Q: The target is the molybdopterin synthase sulfur carrier subunit from Actinomycetes: MTRVSDKVTIQVRYFAGARAAAGIQEENIALPAGATVADAARAVSERHGEKLSGVLTACSFLLDGIAVRSPATRLSDGTQLDVLPPFAGG

The starting antibody Fv, numbered sequentially along each chain, is: VH: EVQLVQSGAEVKKPGASVKVSCKASGYNFAMSHIHWVRQAPGQGLEWIGGIIVFVGLAFYRRKFQGRVTMTADTSTSTVYMELSSLRSEDTAVYYCARLAEGRMYFDYWGQGTLVTVSS VL: DVQVTQSPSSLSASVGDRVTITCRSSESLLNEEGYNFLSWYLHKPGKAPQLLIYEASNRASGVPDRFSGSGSGTDFTLTISSLQPEDFATYYCQQFRGYPTTFGQGTKVEIK

A: All structures and binding effects discussed here are predicted by computation, not measured.

Q: Does heavy-chain F59I cost us anything in binding?

A: Yes, much of the predicted binding is lost. In CDR-H2, Phe59 lies against Glu50, Ser53 and Gly54 on a helical stretch of the target. The isoleucine mutant cannot be placed reliably, so it is only an inference that a branched side chain fits there less well than a flat ring.

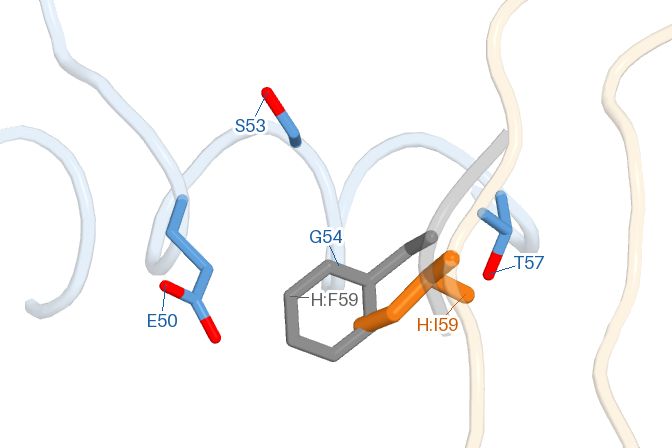
Heavy-chain F59I, with the old side chain gray, the new one orange, and target Glu50, Ser53, Gly54 and Thr57 blue. Here and below, any dashes link polar atoms that lie close in one sampled model; a bond that most other predictions lack is treated as absent in the text.

Q: Is heavy-chain H33L/H35T likely to hurt the interaction?

A: Yes, it is predicted to hurt badly. These CDR-H1 histidines hydrogen-bond to the target backbone, His33 at Cys59 and His35 at Thr57, and His33 also rests on target Thr57 and Ala58. No dependable complex emerges for the mutant. Losing those bonds is a plausible cause, though neither substitution can be blamed alone.

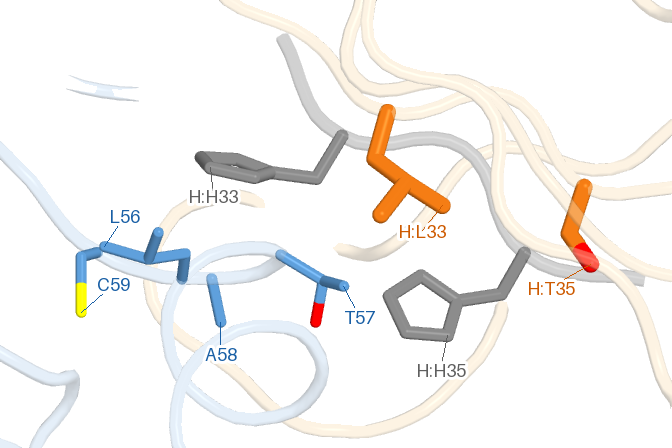
Heavy-chain H33L/H35T beside target Leu56, Thr57, Ala58 and Cys59.

Q: With heavy-chain I52F, is binding tightened or loosened?

A: Loosened, going by the prediction. Ile52 in CDR-H2 sits against target Leu56 and Phe61. Phenylalanine is also hydrophobic, but its ring may be too bulky for the space; the mutant's placement is too uncertain to confirm that.

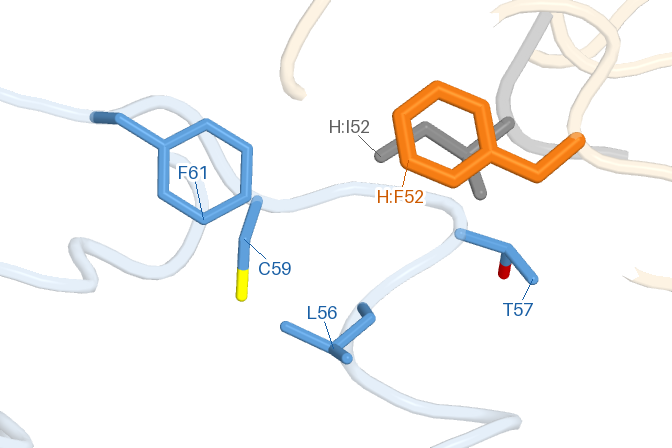
Heavy-chain I52F near target Leu56, Thr57, Cys59 and Phe61.

Q: Does heavy-chain V55W with light-chain Y35S reduce affinity?

A: Yes, predicted affinity drops sharply. Heavy-chain Val55 in CDR-H2 touches target Ala41 and Arg42, with a backbone hydrogen bond to the latter, while light-chain Tyr35 in CDR-L1 leans on target Phe87. Tryptophan could crowd the helix and serine could leave Phe87 less covered, but there is no trustworthy structure to distinguish these ideas.

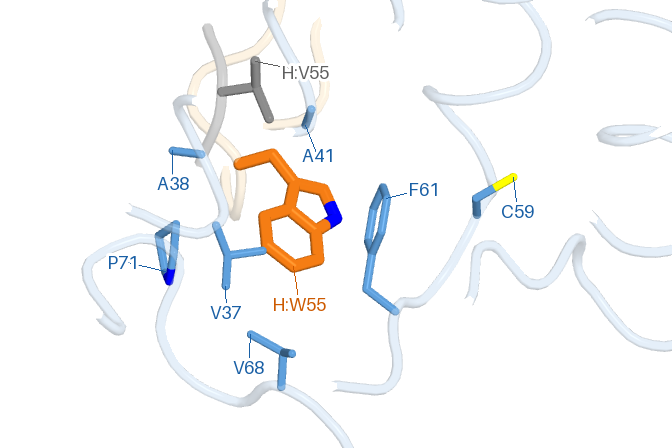
Heavy-chain V55W among target residues including Ala38, Ala41, Phe61 and Pro71.

Q: Where does heavy-chain H33P with light-chain L29I land relative to the parent sequence, our best so far?

A: Far below it in predicted binding, with no clear bound arrangement. Proline cannot reproduce the hydrogen bond from heavy-chain His33 to target Cys59 and may distort CDR-H1. Light-chain Leu29 in CDR-L1 has no consistent target contact, which makes the proline the likelier cause, although it is not isolated here.

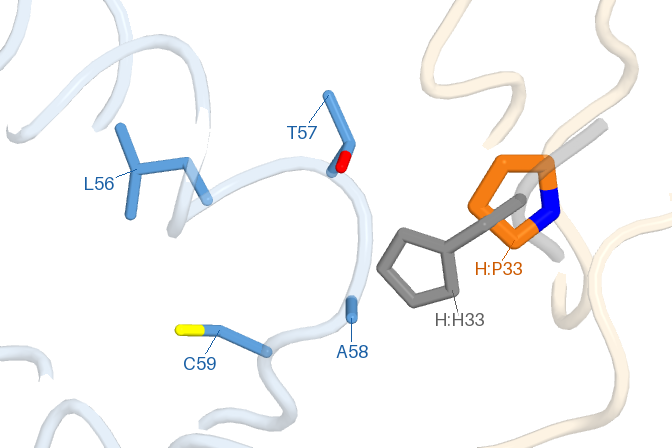
Heavy-chain H33P beside target Leu56, Thr57, Ala58 and Cys59.

Q: After heavy-chain M104W, does binding go down?

A: Yes, computed binding falls a long way. Met104 in CDR-H3 nestles against target Ala58 and Pro86. The mutant's contacts are uncertain, but a large, rigid indole may not fit where a flexible chain does.

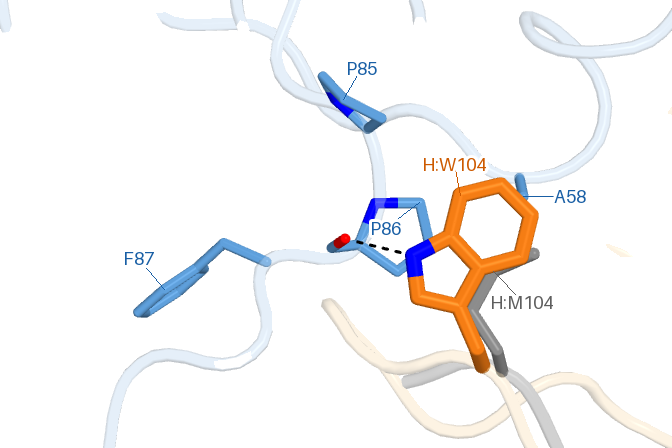
Heavy-chain M104W near target Ala58, Pro85, Pro86 and Phe87.

Q: Does heavy-chain I52N with light-chain Y35V cost us any binding?

A: No, it brings a large predicted gain and becomes the parent sequence. Where heavy-chain Ile52 offered nonpolar contact with target Leu56 and Phe61, Asn52 hydrogen-bonds to the backbone of target Leu56 and Cys59 and touches Thr57. Light-chain Val35 keeps the contact that tyrosine had with target Phe87.

Nearby, heavy-chain Phe54 picks up target Val68, Arg69 and Ser70, while heavy-chain Asn28, Ala30 and Met31 lose their respective contacts with target Arg69, Pro71 and Val68. A small amide satisfying exposed backbone is an attractive explanation, but the gain belongs to the pair.

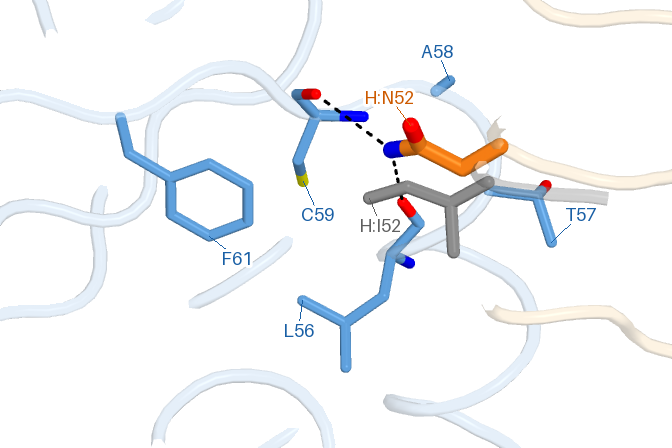
Heavy-chain I52N with target Leu56, Thr57, Ala58, Cys59 and Phe61.

Q: Is heavy-chain M31G/R103S likely to hurt the interaction?

A: No, it is predicted to stay about the same, and the parent sequence is kept. Met31 in CDR-H1 only grazes target Val68 and Arg69, and glycine makes no lasting contact. In CDR-H3, Arg103 lies on target Phe87, whereas serine just brushes Pro86. Heavy-chain Leu57 also loses target Leu56. Neither replaced side chain seems essential.

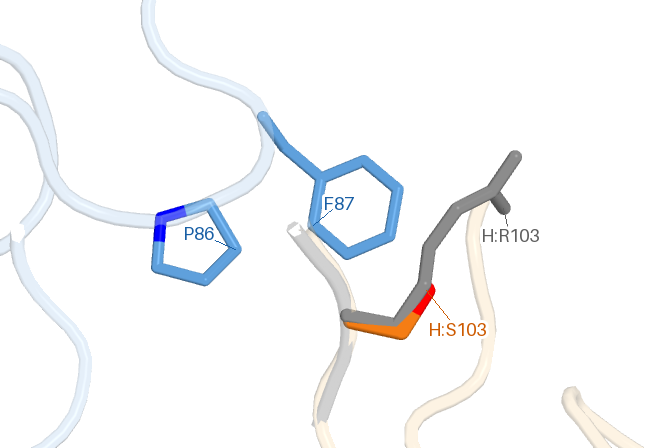
Heavy-chain R103S beside target Pro86 and Phe87.

Q: With heavy-chain F59L, is binding tightened or loosened?

A: Greatly loosened, according to the prediction, and no reliable complex forms. Like isoleucine, leucine seems a poor substitute for the ring against target Glu50, Ser53 and Gly54, suggesting that hydrophobicity alone is not enough.

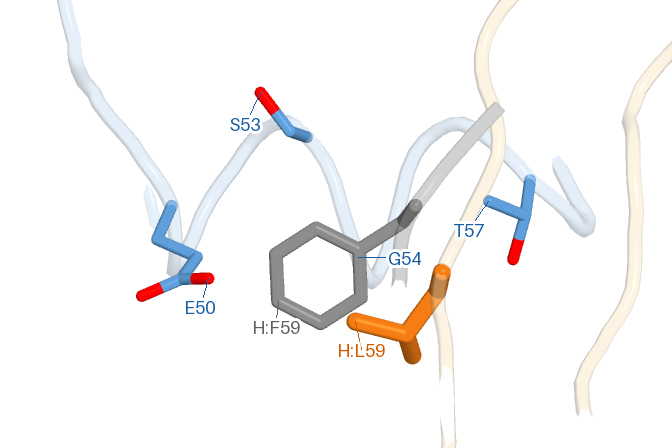
Heavy-chain F59L near target Glu50, Ser53, Gly54 and Thr57.

Q: Does heavy-chain F59T reduce affinity?

A: Yes, it reduces predicted affinity. Threonine keeps target Gly54 and reaches Thr57, but gives up the ring's contacts with Glu50 and Ser53. It may suit this polar surface better than leucine while being too short to span it.

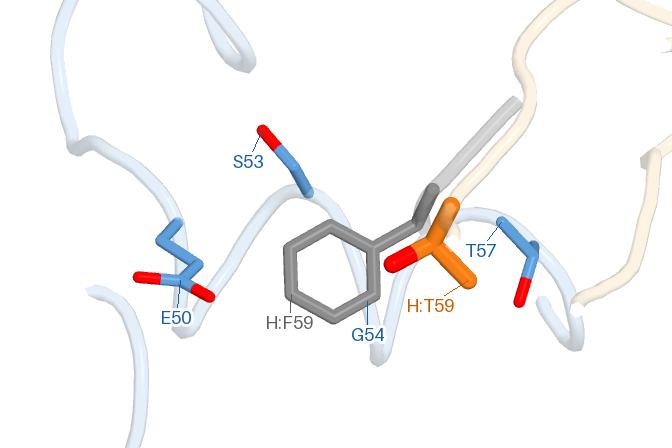
Heavy-chain F59T near target Glu50, Ser53, Gly54 and Thr57.

Q: Where does heavy-chain L57W/A58V land relative to the parent sequence?

A: Far below it, as modelled. In CDR-H2, Leu57 contacts target Ala41, Arg42 and Leu56. Tryptophan hydrogen-bonds to the backbone of target Ala41 and presses against Ala41, Ser45, Leu56 and Phe61. Heavy-chain Ala58 skims target Thr57, and valine skims Ser53 as well.

Heavy-chain Met31 and Phe54 gain contact with target Arg69 and Val37, respectively. However, heavy-chain Val55 loses target Ala38, and the salt bridge from heavy-chain Arg62 to target Glu50 breaks. Those losses may outweigh the added packing.

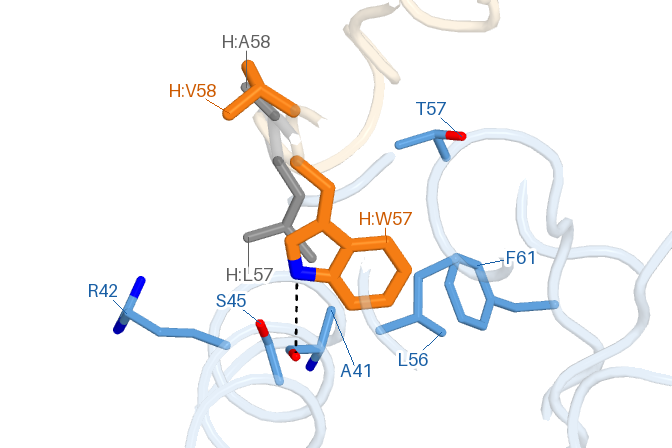
Heavy-chain L57W/A58V with target Ala41, Arg42, Ser45, Leu56, Thr57 and Phe61.

Q: After light-chain Y99G, does binding go down?

A: Yes, predicted binding falls steeply. Tyr99 in CDR-L3 covers target Gly54 and Val55 and hydrogen-bonds to Thr57 and the Gly54 backbone. Glycine retains only a faint touch on target Val55, so the loss probably reflects removing both ring and hydroxyl.

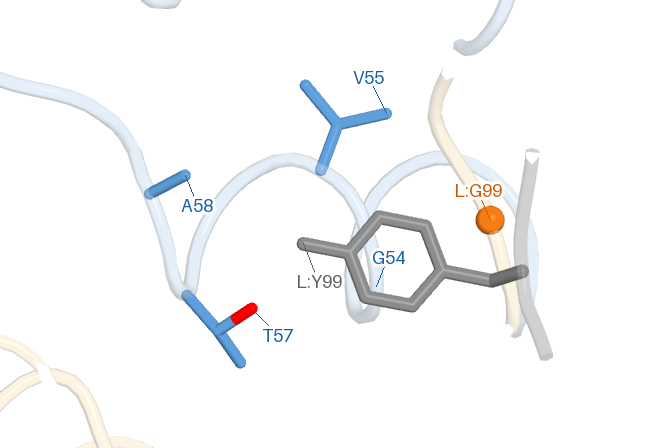
Light-chain Y99G beside target Gly54, Val55, Thr57 and Ala58.

Q: Does heavy-chain M31E/F59L cost us anything?

A: Yes, a great deal of predicted binding, and the mutant has no convincing placement. Met31 is only marginally in touch with target Val68 and Arg69, whereas Phe59 lies along target Glu50, Ser53 and Gly54. F59L alone is already very damaging and could account for this, leaving the glutamate's effect unknown.

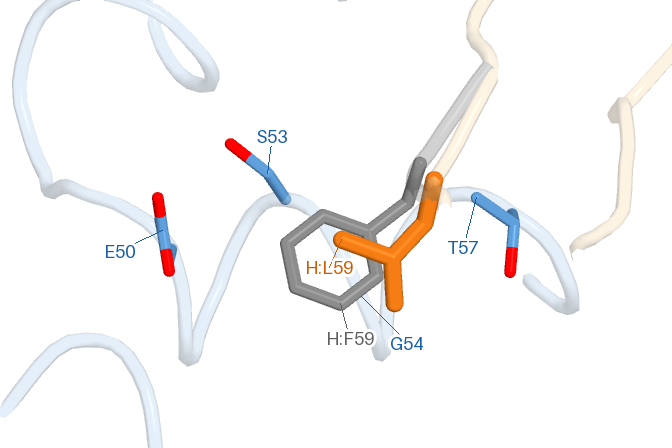
Heavy-chain F59L with target Glu50, Ser53, Gly54 and Thr57.

Q: Is heavy-chain N52F likely to hurt the interaction?

A: Yes, it is expected to hurt severely. Phenylalanine cannot make the asparagine's hydrogen bonds to the backbone of target Leu56 and Cys59, and its own contacts are unresolved. It fares worse than both isoleucine and asparagine, consistent with a cramped site that rewards polar groups.

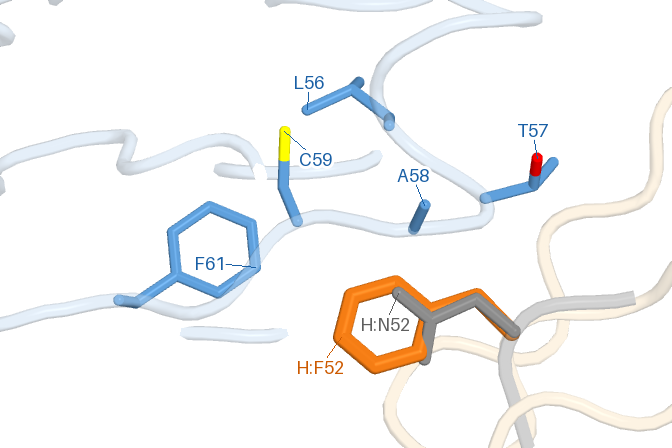
Heavy-chain N52F with target Leu56, Thr57, Ala58, Cys59 and Phe61.

Q: With heavy-chain L57I/M104L, is binding tightened or loosened?

A: Seemingly neither in the prediction, so the parent sequence stays. Heavy-chain Ile57 keeps target Ala41 and Leu56 but not Arg42, and heavy-chain Leu104 keeps target Pro86 but not Ala58. Light-chain Tyr99 loses its hydrogen bond to target Thr57. Similar-sized hydrophobic replacements appear tolerable, in contrast to the mutants carrying tryptophan here.

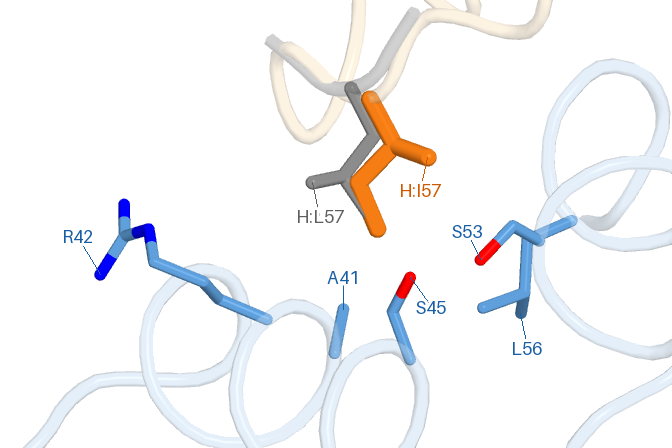
Heavy-chain L57I near target Ala41, Arg42, Ser45, Ser53 and Leu56.

Q: Does heavy-chain F59H reduce affinity?

A: No, it raises predicted affinity and is carried into the parent sequence. Histidine preserves the ring's contacts with target Glu50, Ser53 and Gly54 and adds hydrogen bonds to Ser53 and the Gly54 backbone, although heavy-chain Leu57 loses target Leu56. Alongside the isoleucine, leucine and threonine results, this suggests that a flat ring supplies the fit and polar ring atoms improve it.

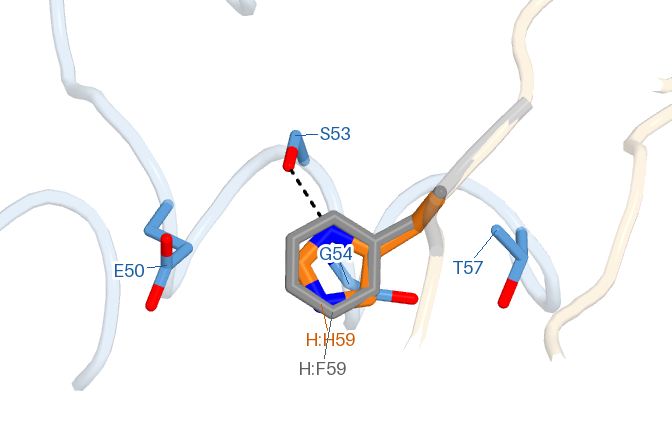
Heavy-chain F59H near target Glu50, Ser53, Gly54 and Thr57.

Q: Where does heavy-chain G56A/R103G land relative to the parent sequence?

A: Above it in predicted binding, so both substitutions are kept. In CDR-H2, Gly56 has no stable contact, and alanine just reaches target Arg42. In CDR-H3, Arg103 rests on target Phe87, while glycine only brushes Pro86 and Phe87. These contacts do not explain the gain, and neither substitution is assessed alone.

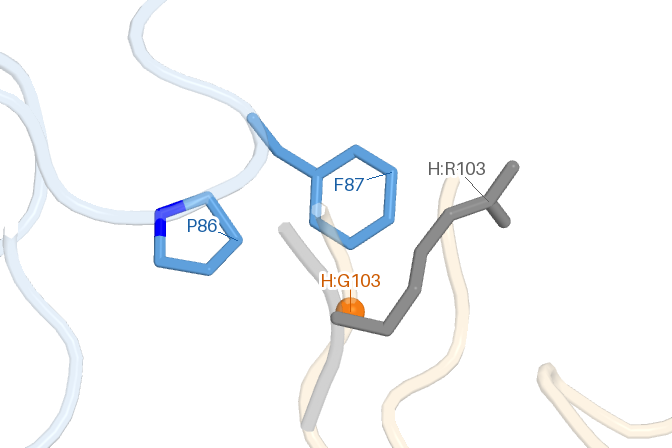
Heavy-chain R103G beside target Pro86 and Phe87.

Q: Which design is best overall?

A: The one combining heavy-chain I52N/G56A/F59H/R103G with light-chain Y35V. It is predicted to bind far better than the start, with a confidently modelled interface.

Its sequence is: VH: EVQLVQSGAEVKKPGASVKVSCKASGYNFAMSHIHWVRQAPGQGLEWIGGINVFVALAHYRRKFQGRVTMTADTSTSTVYMELSSLRSEDTAVYYCARLAEGGMYFDYWGQGTLVTVSS VL: DVQVTQSPSSLSASVGDRVTITCRSSESLLNEEGVNFLSWYLHKPGKAPQLLIYEASNRASGVPDRFSGSGSGTDFTLTISSLQPEDFATYYCQQFRGYPTTFGQGTKVEIK

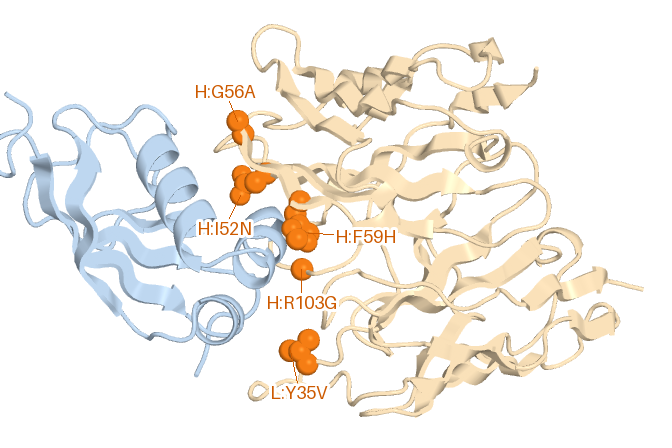
The whole final complex, with the target pale blue, the binder pale orange, and side chains that differ from the start as orange spheres.

Q: What does this target want from a binder?

A: The predictions favor polar side chains that hydrogen-bond along the target from Ser53 to Cys59, especially to its backbone. That means histidine at heavy-chain 33, a compact amide at heavy-chain 52, a polar ring at heavy-chain 59 and tyrosine at light-chain 99.

Around that core, they favor well-fitted hydrophobic contact. Heavy-chain Phe54 meets target Phe61 and the Val68 to Pro71 loop, heavy-chain Val55 and Leu57 meet the helix around target Ala41, and heavy-chain Leu99 and Met104 cover target Ala58, with Met104 also reaching Pro86. Light-chain Val35 and Glu55 touch target Phe87, and heavy-chain framework Arg62 pairs with target Glu50. Long side chains appear unnecessary at heavy-chain 31 and 103.

The predictions disfavor phenylalanine at heavy-chain 52, tryptophan at heavy-chain 104, branched side chains at heavy-chain 59 and glycine at light-chain 99. On the weaker evidence of paired substitutions, they also favor keeping heavy-chain His33 and His35 and avoiding tryptophan at heavy-chain 55 and 57.